The target is a nucleotidyltransferase from Campylobacterales.

Target sequence: MNEKELILHKLILLKPEISKEYHITSIALFGSFARGEQTPNSDVDVLVDFSDTPDLLRFIELEEKIKAVLGRNVDLVPRRKLRAELFEQIENEKIAV

Starting nanobody, numbered sequentially along the chain: QVQLQESGGGLVQAGGSLRLSCATSTHLFRIKYAAWFRQAPGKEREFVAVLLWKWDITDYANSVKNRFTISRDNAKNTVYLQMNSLKPEDTAVYYCAAVVNPRDTSSVLSHINWGQGTQVTVSS

Computed backbone of the complex, before any changes:
């Protein structure tokens, strides 16, 4: 199982718990791991949307839970805060969980 | 290992502006989040603004939206808070906070690094 497939598998297993706890409506992988261009130092870029936006401390807590499961640094990115010029690139490469 | 130093606080009349700066000593680390919090006397420390460094994504407390702007100078590892249309309710000690992405932390939970604070006083 390649790195992308392993990350997706772990996210699929984690999704029910964190979606309930953090009111997540969607999760997707994007960035270098989604494109297959990652290096050993690459962070895992995870796109997330919420029905009820968490405060900063809860957002950091969620990111730390995902980091602990993946064993890699994670950049958790709220979809509703993306600038328009980045949106199309990310939508084209993302992989829904 | 990460040190934060706030500056730019002071006394200003209502309707005025101030710009706070937070210099970071992140010699071998990358800033992941930069944030401002504030604490008025007798109140709990409250969130003001956050910047997700990599994507330049910002968010604000409702009480400061459209009046405050968080920004960064990536070359200087410095975060700013531009505060416009200041109100007496904005009077507080303002704290810079940062979460860094350590070069070699694989399993340790991040914690928030705090500055010492800078006083902002807004008079009527």
């Amino acid at each position: 199982m390649n790195e992308k497939e392993l990350i997706l598998h772990k996210l699929i297993l984690l999704k029910p718990e964190i979606s309930k706890e953090y009111h997540i409506t969607s999760i997707a992988l994007f960035g270098s791991f989604a494109r297959g261009e990652q290096t050993p130092n690459s962070d895992v870029d995870v796109l997330v949307d919420f029905s009820d936006t968490p405060d900063l401390l809860r957002f950091i807590e969620l990111e730390e839970k995902i980091k602990a499961v993946l064993g890699r640094n994670v950049d958790l990115v709220p979809r509703r805060k993306l600038r328009a010029e980045l949106f199309e690139q990310i939508e084209n490469e993302k992989i829904a969980v | 290992q990460v040190q934060l130093q706030e500056s730019g606080g002071g006394l200003v009349q209502a309707g005025g502006s101030l710009r706070l700066s937070c210099a970071t000593s992140t010699h071998l680390f990358r800033i992941k989040y930069a944030a401002w919090f504030r604490q008025a006397p007798g109140k709990e420390r409250e969130f003001v603004a956050v910047l997700l460094w990599k994507w330049d994504i910002t968010d604000y407390a409702n009480s400061v939206k459209n009046r405050f702007t968080i920004s960064r100078d990536n070359a200087k590892n410095t975060v700013y808070l531009q505060m416009n249309s200041l109100k007496p309710e904005d009077t507080a000690v303002y704290y810079c906070a940062a979460v860094v992405n350590p070069r070699d932390t694989s399993s340790v939970l991040s914690h928030i690094n705090w500055g010492q604070g800078t006083q902002v006083t807004v008079s009527s």

All structures are computed, and each binding outcome is a prediction from a modeled interface, not a measurement.

## Variant 1: positions 33 and 56

Y33->G in CDR1 with D56->H in CDR2 is predicted to be tolerated, and the starting design remains the current lead. Glycine gives up the tyrosine's packing against target F59, I60 and E63 and its hydrogen bond to E63. H56 rests against target R83, which the aspartate only grazed. Binder W55 gains a hydrogen bond to target D45 but loses its backbone bond to R83, and binder R30 loses its salt bridge to D43. Gains may offset losses.

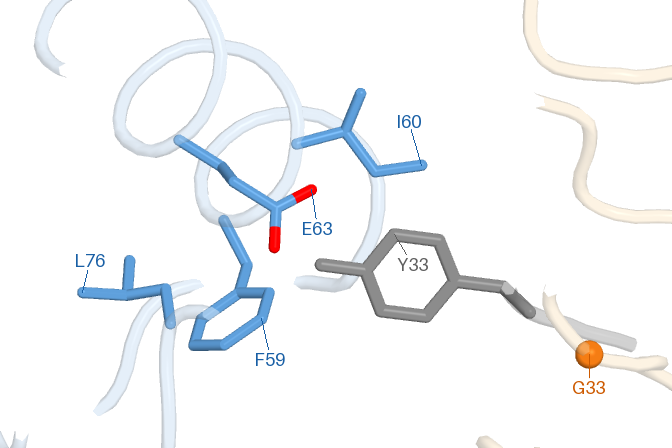
Y33->G near target F59, I60, E63 and L76, with the old side chain gray, the new one orange and target residues blue. Each close-up shows one of several predicted models, with close polar atoms joined by dashes; the text follows the consensus of the predictions, so the two can differ.

## Variant 2: position 111

H111->L in CDR3 ranks better and becomes the current lead. Histidine made no lasting contact, whereas leucine lies against target E64, probably using the nonpolar part of that side chain. Binder R103 also gains salt bridges to target E63 and E64, and W55 a hydrogen bond to D75, so some of the benefit may be indirect.

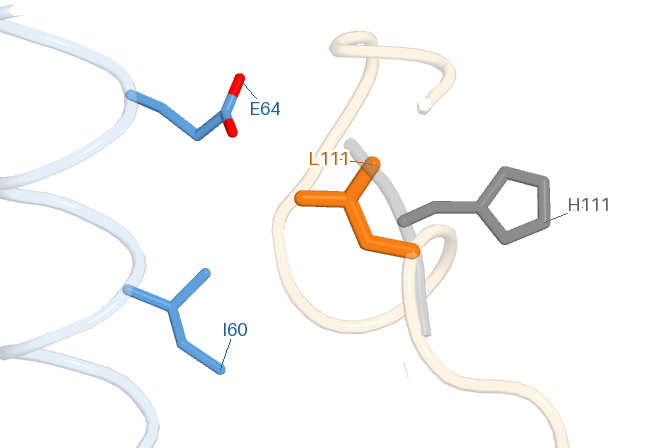
H111->L beside target I60 and E64.

## Variant 3: positions 103 and 105

The CDR3 pair R103->A and T105->N ranks worse and is dropped. Alanine removes the salt bridges to target E63 and E64, along with a potentially repulsive approach to K67. N105, unlike threonine, hydrogen-bonds to target D43, N73 and the N41 backbone. The loop appears to shift, as binder V108 leaves target I60 and E61 for K67 and R72. The new contacts seem not to repay the losses, though neither substitution can be blamed alone.

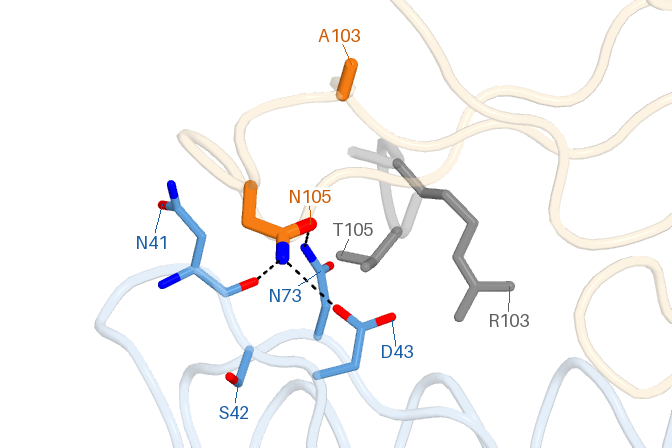
T105->N and R103->A near target N41, S42, D43 and N73, with the old binder laid onto the new pose.

## Variant 4: position 54

K54->R in CDR2 leaves the ranking essentially unchanged, so lysine stays. Both side chains form salt bridges with target D45 and D75, suggesting that either positive residue suits this acidic patch.

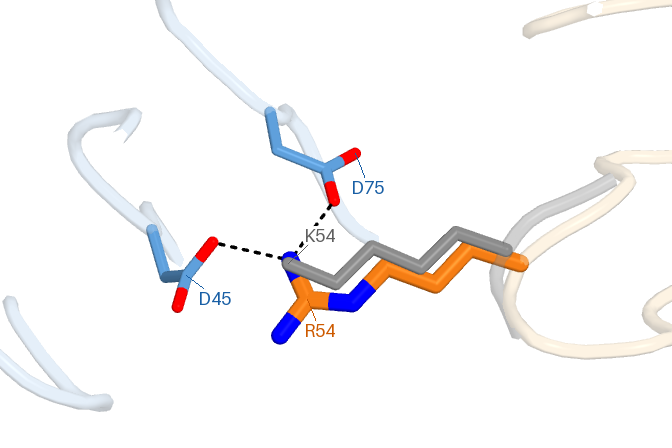
K54->R beside target D45 and D75.

## Variant 5: position 52

L52->M in CDR2 is predicted to be advantageous and joins the current lead. Leucine contacted target P78, and the longer, more flexible methionine also reaches F59, plausibly fitting this hydrophobic surface better. Nearby, binder K32 gains a salt bridge to target D75 as W55 loses its hydrogen bond there, and binder R103 no longer crowds target K67.

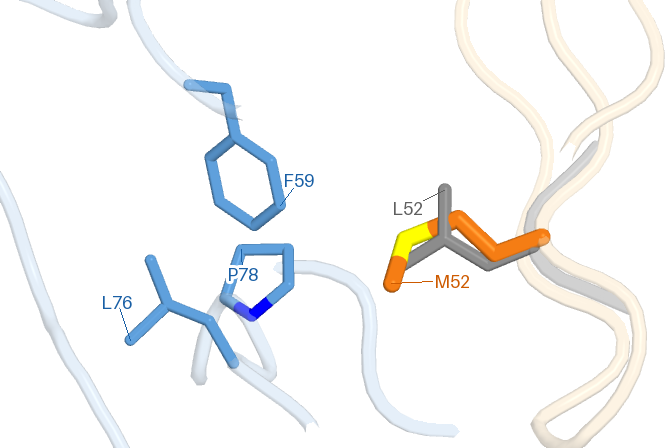
L52->M near target F59, L76 and P78.

## Variant 6: position 102

P102->S in CDR3 is predicted to be tolerated but is not retained. Proline only brushed target E64 and K67. Serine makes a backbone hydrogen bond to K67, and binder K32 settles against target E63, with no clear net benefit.

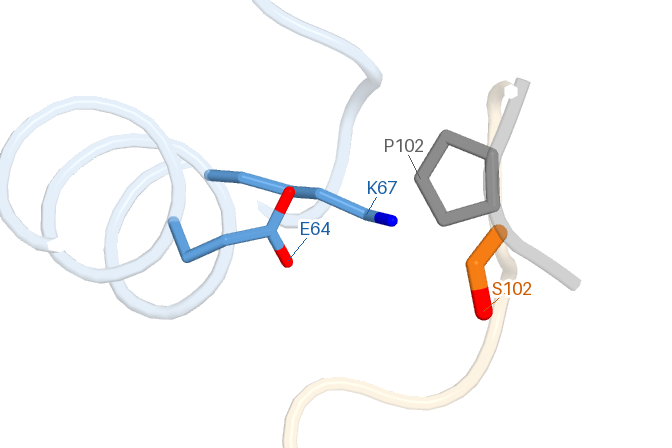
P102->S near target E64 and K67.

## Variant 7: position 108

With V108->I in CDR3, the design ranks about level, and valine is kept. Valine sat against target I60 and E61, while isoleucine merely skims E61 and E64. The extra bulk appears to offer nothing.

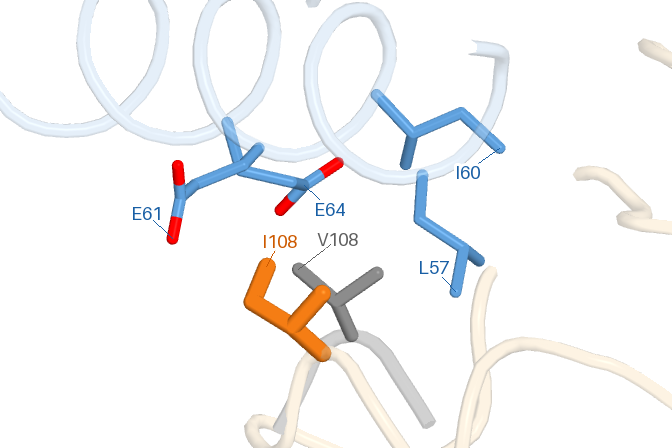
V108->I near target L57, I60, E61 and E64.

## Variant 8: positions 33 and 102

Combining Y33->N with P102->N is predicted to be severely damaging, and both are discarded. N33 loses the tyrosine's hold on target F59, I60 and E63, and binder K32 loses its salt bridge to D75. N102 makes the backbone bond to target K67 seen with serine. Losing the aromatic ring is a plausible contributor, but the earlier variant containing G33 held its rank, so ring loss alone does not explain the size of the drop.

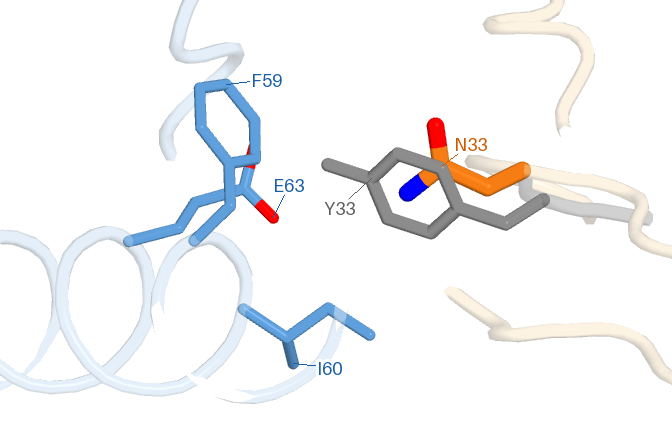
Y33->N beside target F59, I60 and E63.

## Variant 9: position 55

W55->F in CDR2 ranks better and is carried forward. Phenylalanine keeps the tryptophan's contacts with target F30, V77 and L86 and the backbone hydrogen bond to R83, while adding L82 and I90. The smaller, wholly nonpolar ring probably seats more fully in this hydrophobic pocket.

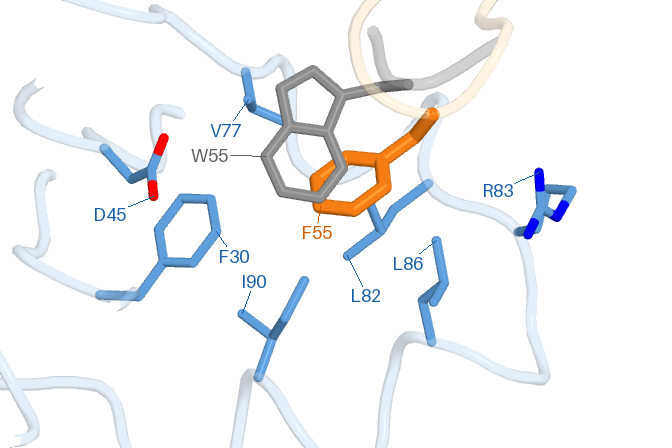
W55->F among target F30, D45, V77, L82, R83, L86 and I90.

## Variant 10: positions 101 and 102

Together, N101->R and P102->G in CDR3 are predicted to be advantageous, and both enter the current lead. Neither old residue held a persistent contact in the preceding model. R101 now forms salt bridges with target D43 and D75, while G102 lightly touches K67 and N73. Charge pairing is a likely benefit and glycine may help the loop accommodate it, but their contributions are not separated.

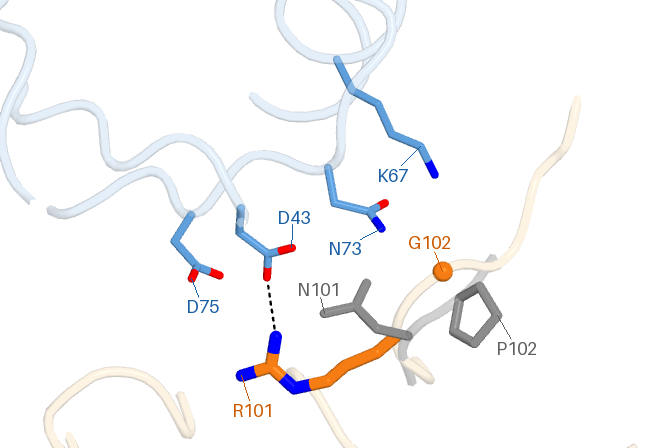
N101->R and P102->G near target D43, K67, N73 and D75.

## Variant 11: positions 101 and 102

R101->S with G102->L ranks worse, leaving arginine and glycine in place. Serine gives up the salt bridges to target D43 and D75 and only grazes N73, while leucine makes little contact with K67. Binder R30 regains its salt bridge to D43, but R103 loses a backbone bond to K67. The result is consistent with a useful charge at 101, although the bulkier residue at 102 could also matter.

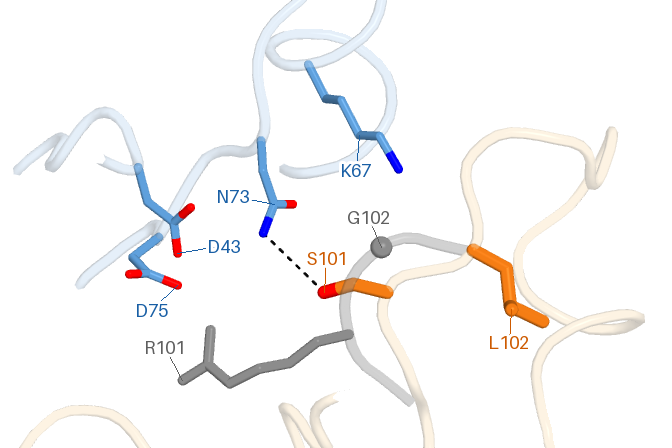
R101->S and G102->L near target D43, K67, N73 and D75.

## Variant 12: position 103

The charge reversal R103->D is predicted to be tolerated, and the current lead stands. In this background, arginine no longer pairs with target E63 or E64. Its remaining contact is a backbone hydrogen bond to target K67, which aspartate preserves.

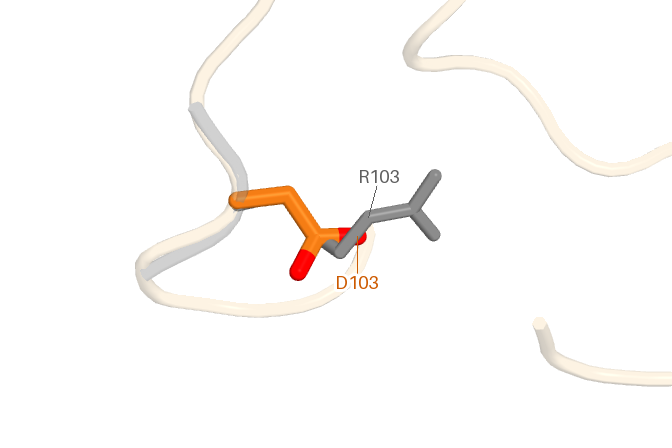
R103->D, with no target residue close enough to be drawn.

## Variant 13: position 57

I57->L in CDR2 is predicted to be damaging and is not kept. Both isomers lie against target K81, and binder D59 even gains packing there. The contacts do not explain the decline.

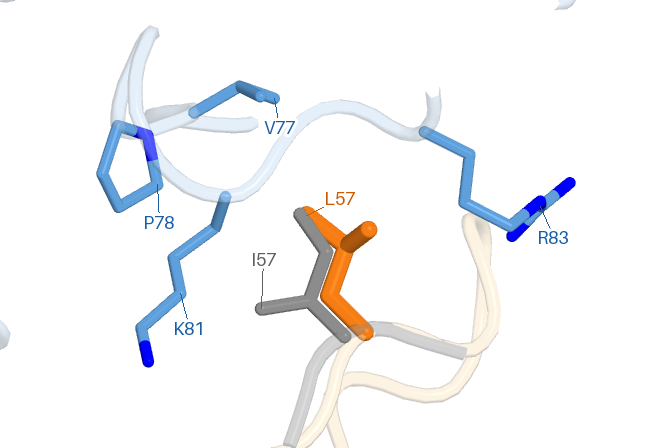
I57->L near target V77, P78, K81 and R83.

## Variant 14: positions 59 and 109

D59->L in CDR2 plus L109->F in CDR3 ranks worse and is set aside. L59 replaces a salt bridge to target K81 with nonpolar contact, and F109 loses the leucine's faint touch on target L57. Binder Y33 also releases target F59, while M52 moves from V77 to F59. The lost charge pair is a plausible cause, but it is not tested alone.

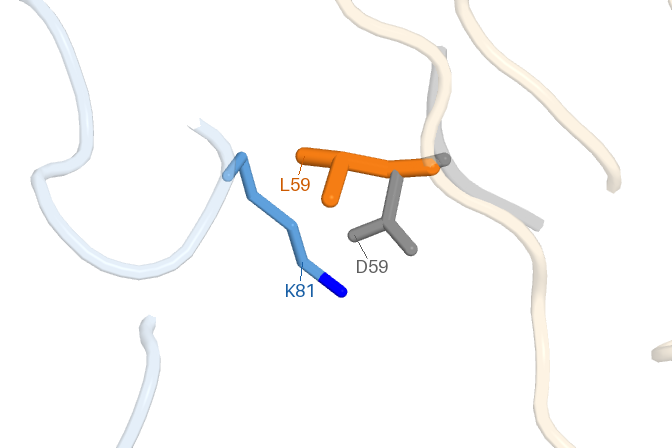
D59->L beside target K81.

## Variant 15: positions 108 and 109

V108->A with L109->M is predicted to be roughly neutral, so neither is adopted. Alanine maintains the valine's contacts with target I60 and E61, and methionine meets target L57 more fully than leucine did. This part of CDR3 seems to accept several nonpolar shapes.

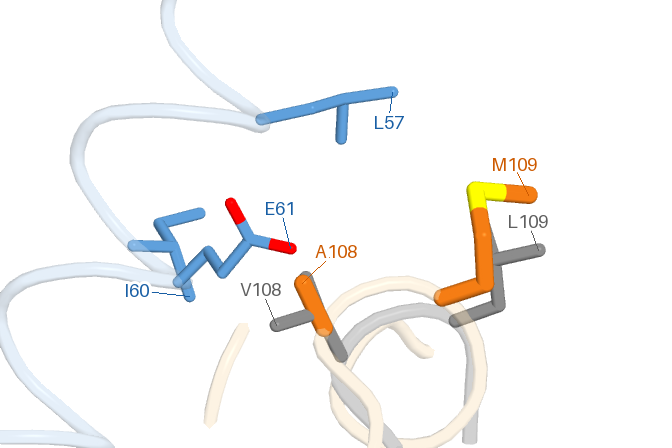
V108->A and L109->M near target L57, I60 and E61.

## Variant 16: position 103

On its own, R103->A ranks about the same as the current lead, which is retained. The backbone bond to target K67 survives, again suggesting that the side chain is dispensable here. This does not settle the cause of the decline in variant 3, where arginine had salt bridges to lose.

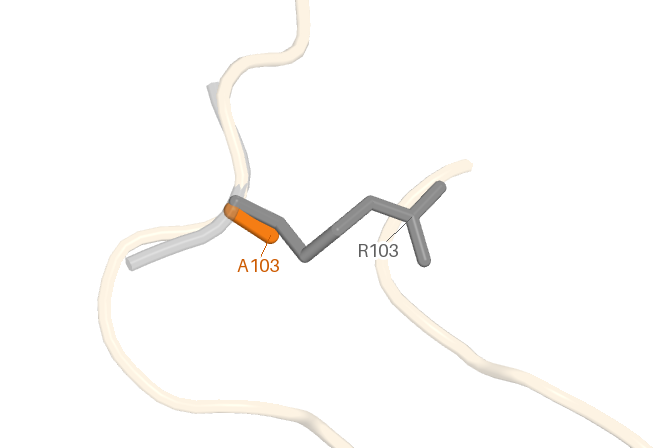
R103->A, with no target residue near enough to be shown.

## Final design and target preferences

The best design comes from variant 10 and carries L52->M, W55->F, N101->R, P102->G and H111->L. It ranks far better than the start, and its interface is predicted with confidence.

Final sequence: QVQLQESGGGLVQAGGSLRLSCATSTHLFRIKYAAWFRQAPGKEREFVAVLMWKFDITDYANSVKNRFTISRDNAKNTVYLQMNSLKPEDTAVYYCAAVVRGRDTSSVLSLINWGQGTQVTVSS

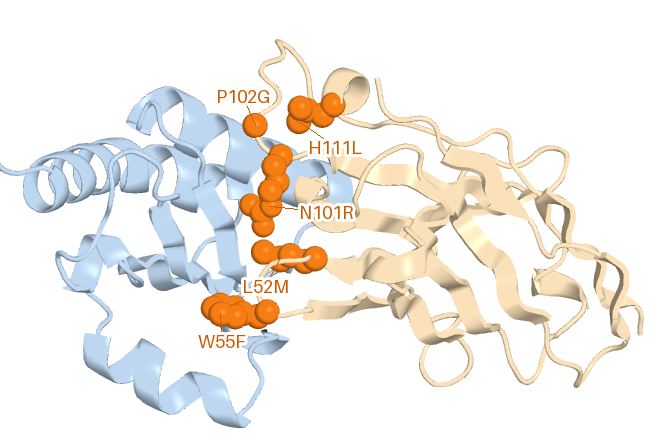
The final complex, with the target pale blue, the binder pale orange and side chains that differ from the start as orange spheres.

The predictions favor well-fitted nonpolar side chains: phenylalanine at binder 55 in the pocket of target F30, V77, L82, L86 and I90, methionine at 52 beside V77, and leucine at 111 against E64. Binder Y33 covers target F59, I60 and E63, while the untested F37, F47 and V50 surround target L56.

They also favor complementary charges. Binder K32, lysine or arginine at 54, and R101 (alongside G102) meet the target's acidic D43, D45, E63 and D75. Binder D59 and D104 pair with target K81 and K67.

Positions 103 and 108 appear permissive in the later designs. The predictions argue against leucine at 57 and against the paired changes that remove the charge at 59 or 101, or the salt bridges of R103 where it forms them. They weigh most heavily against asparagine at both 33 and 102.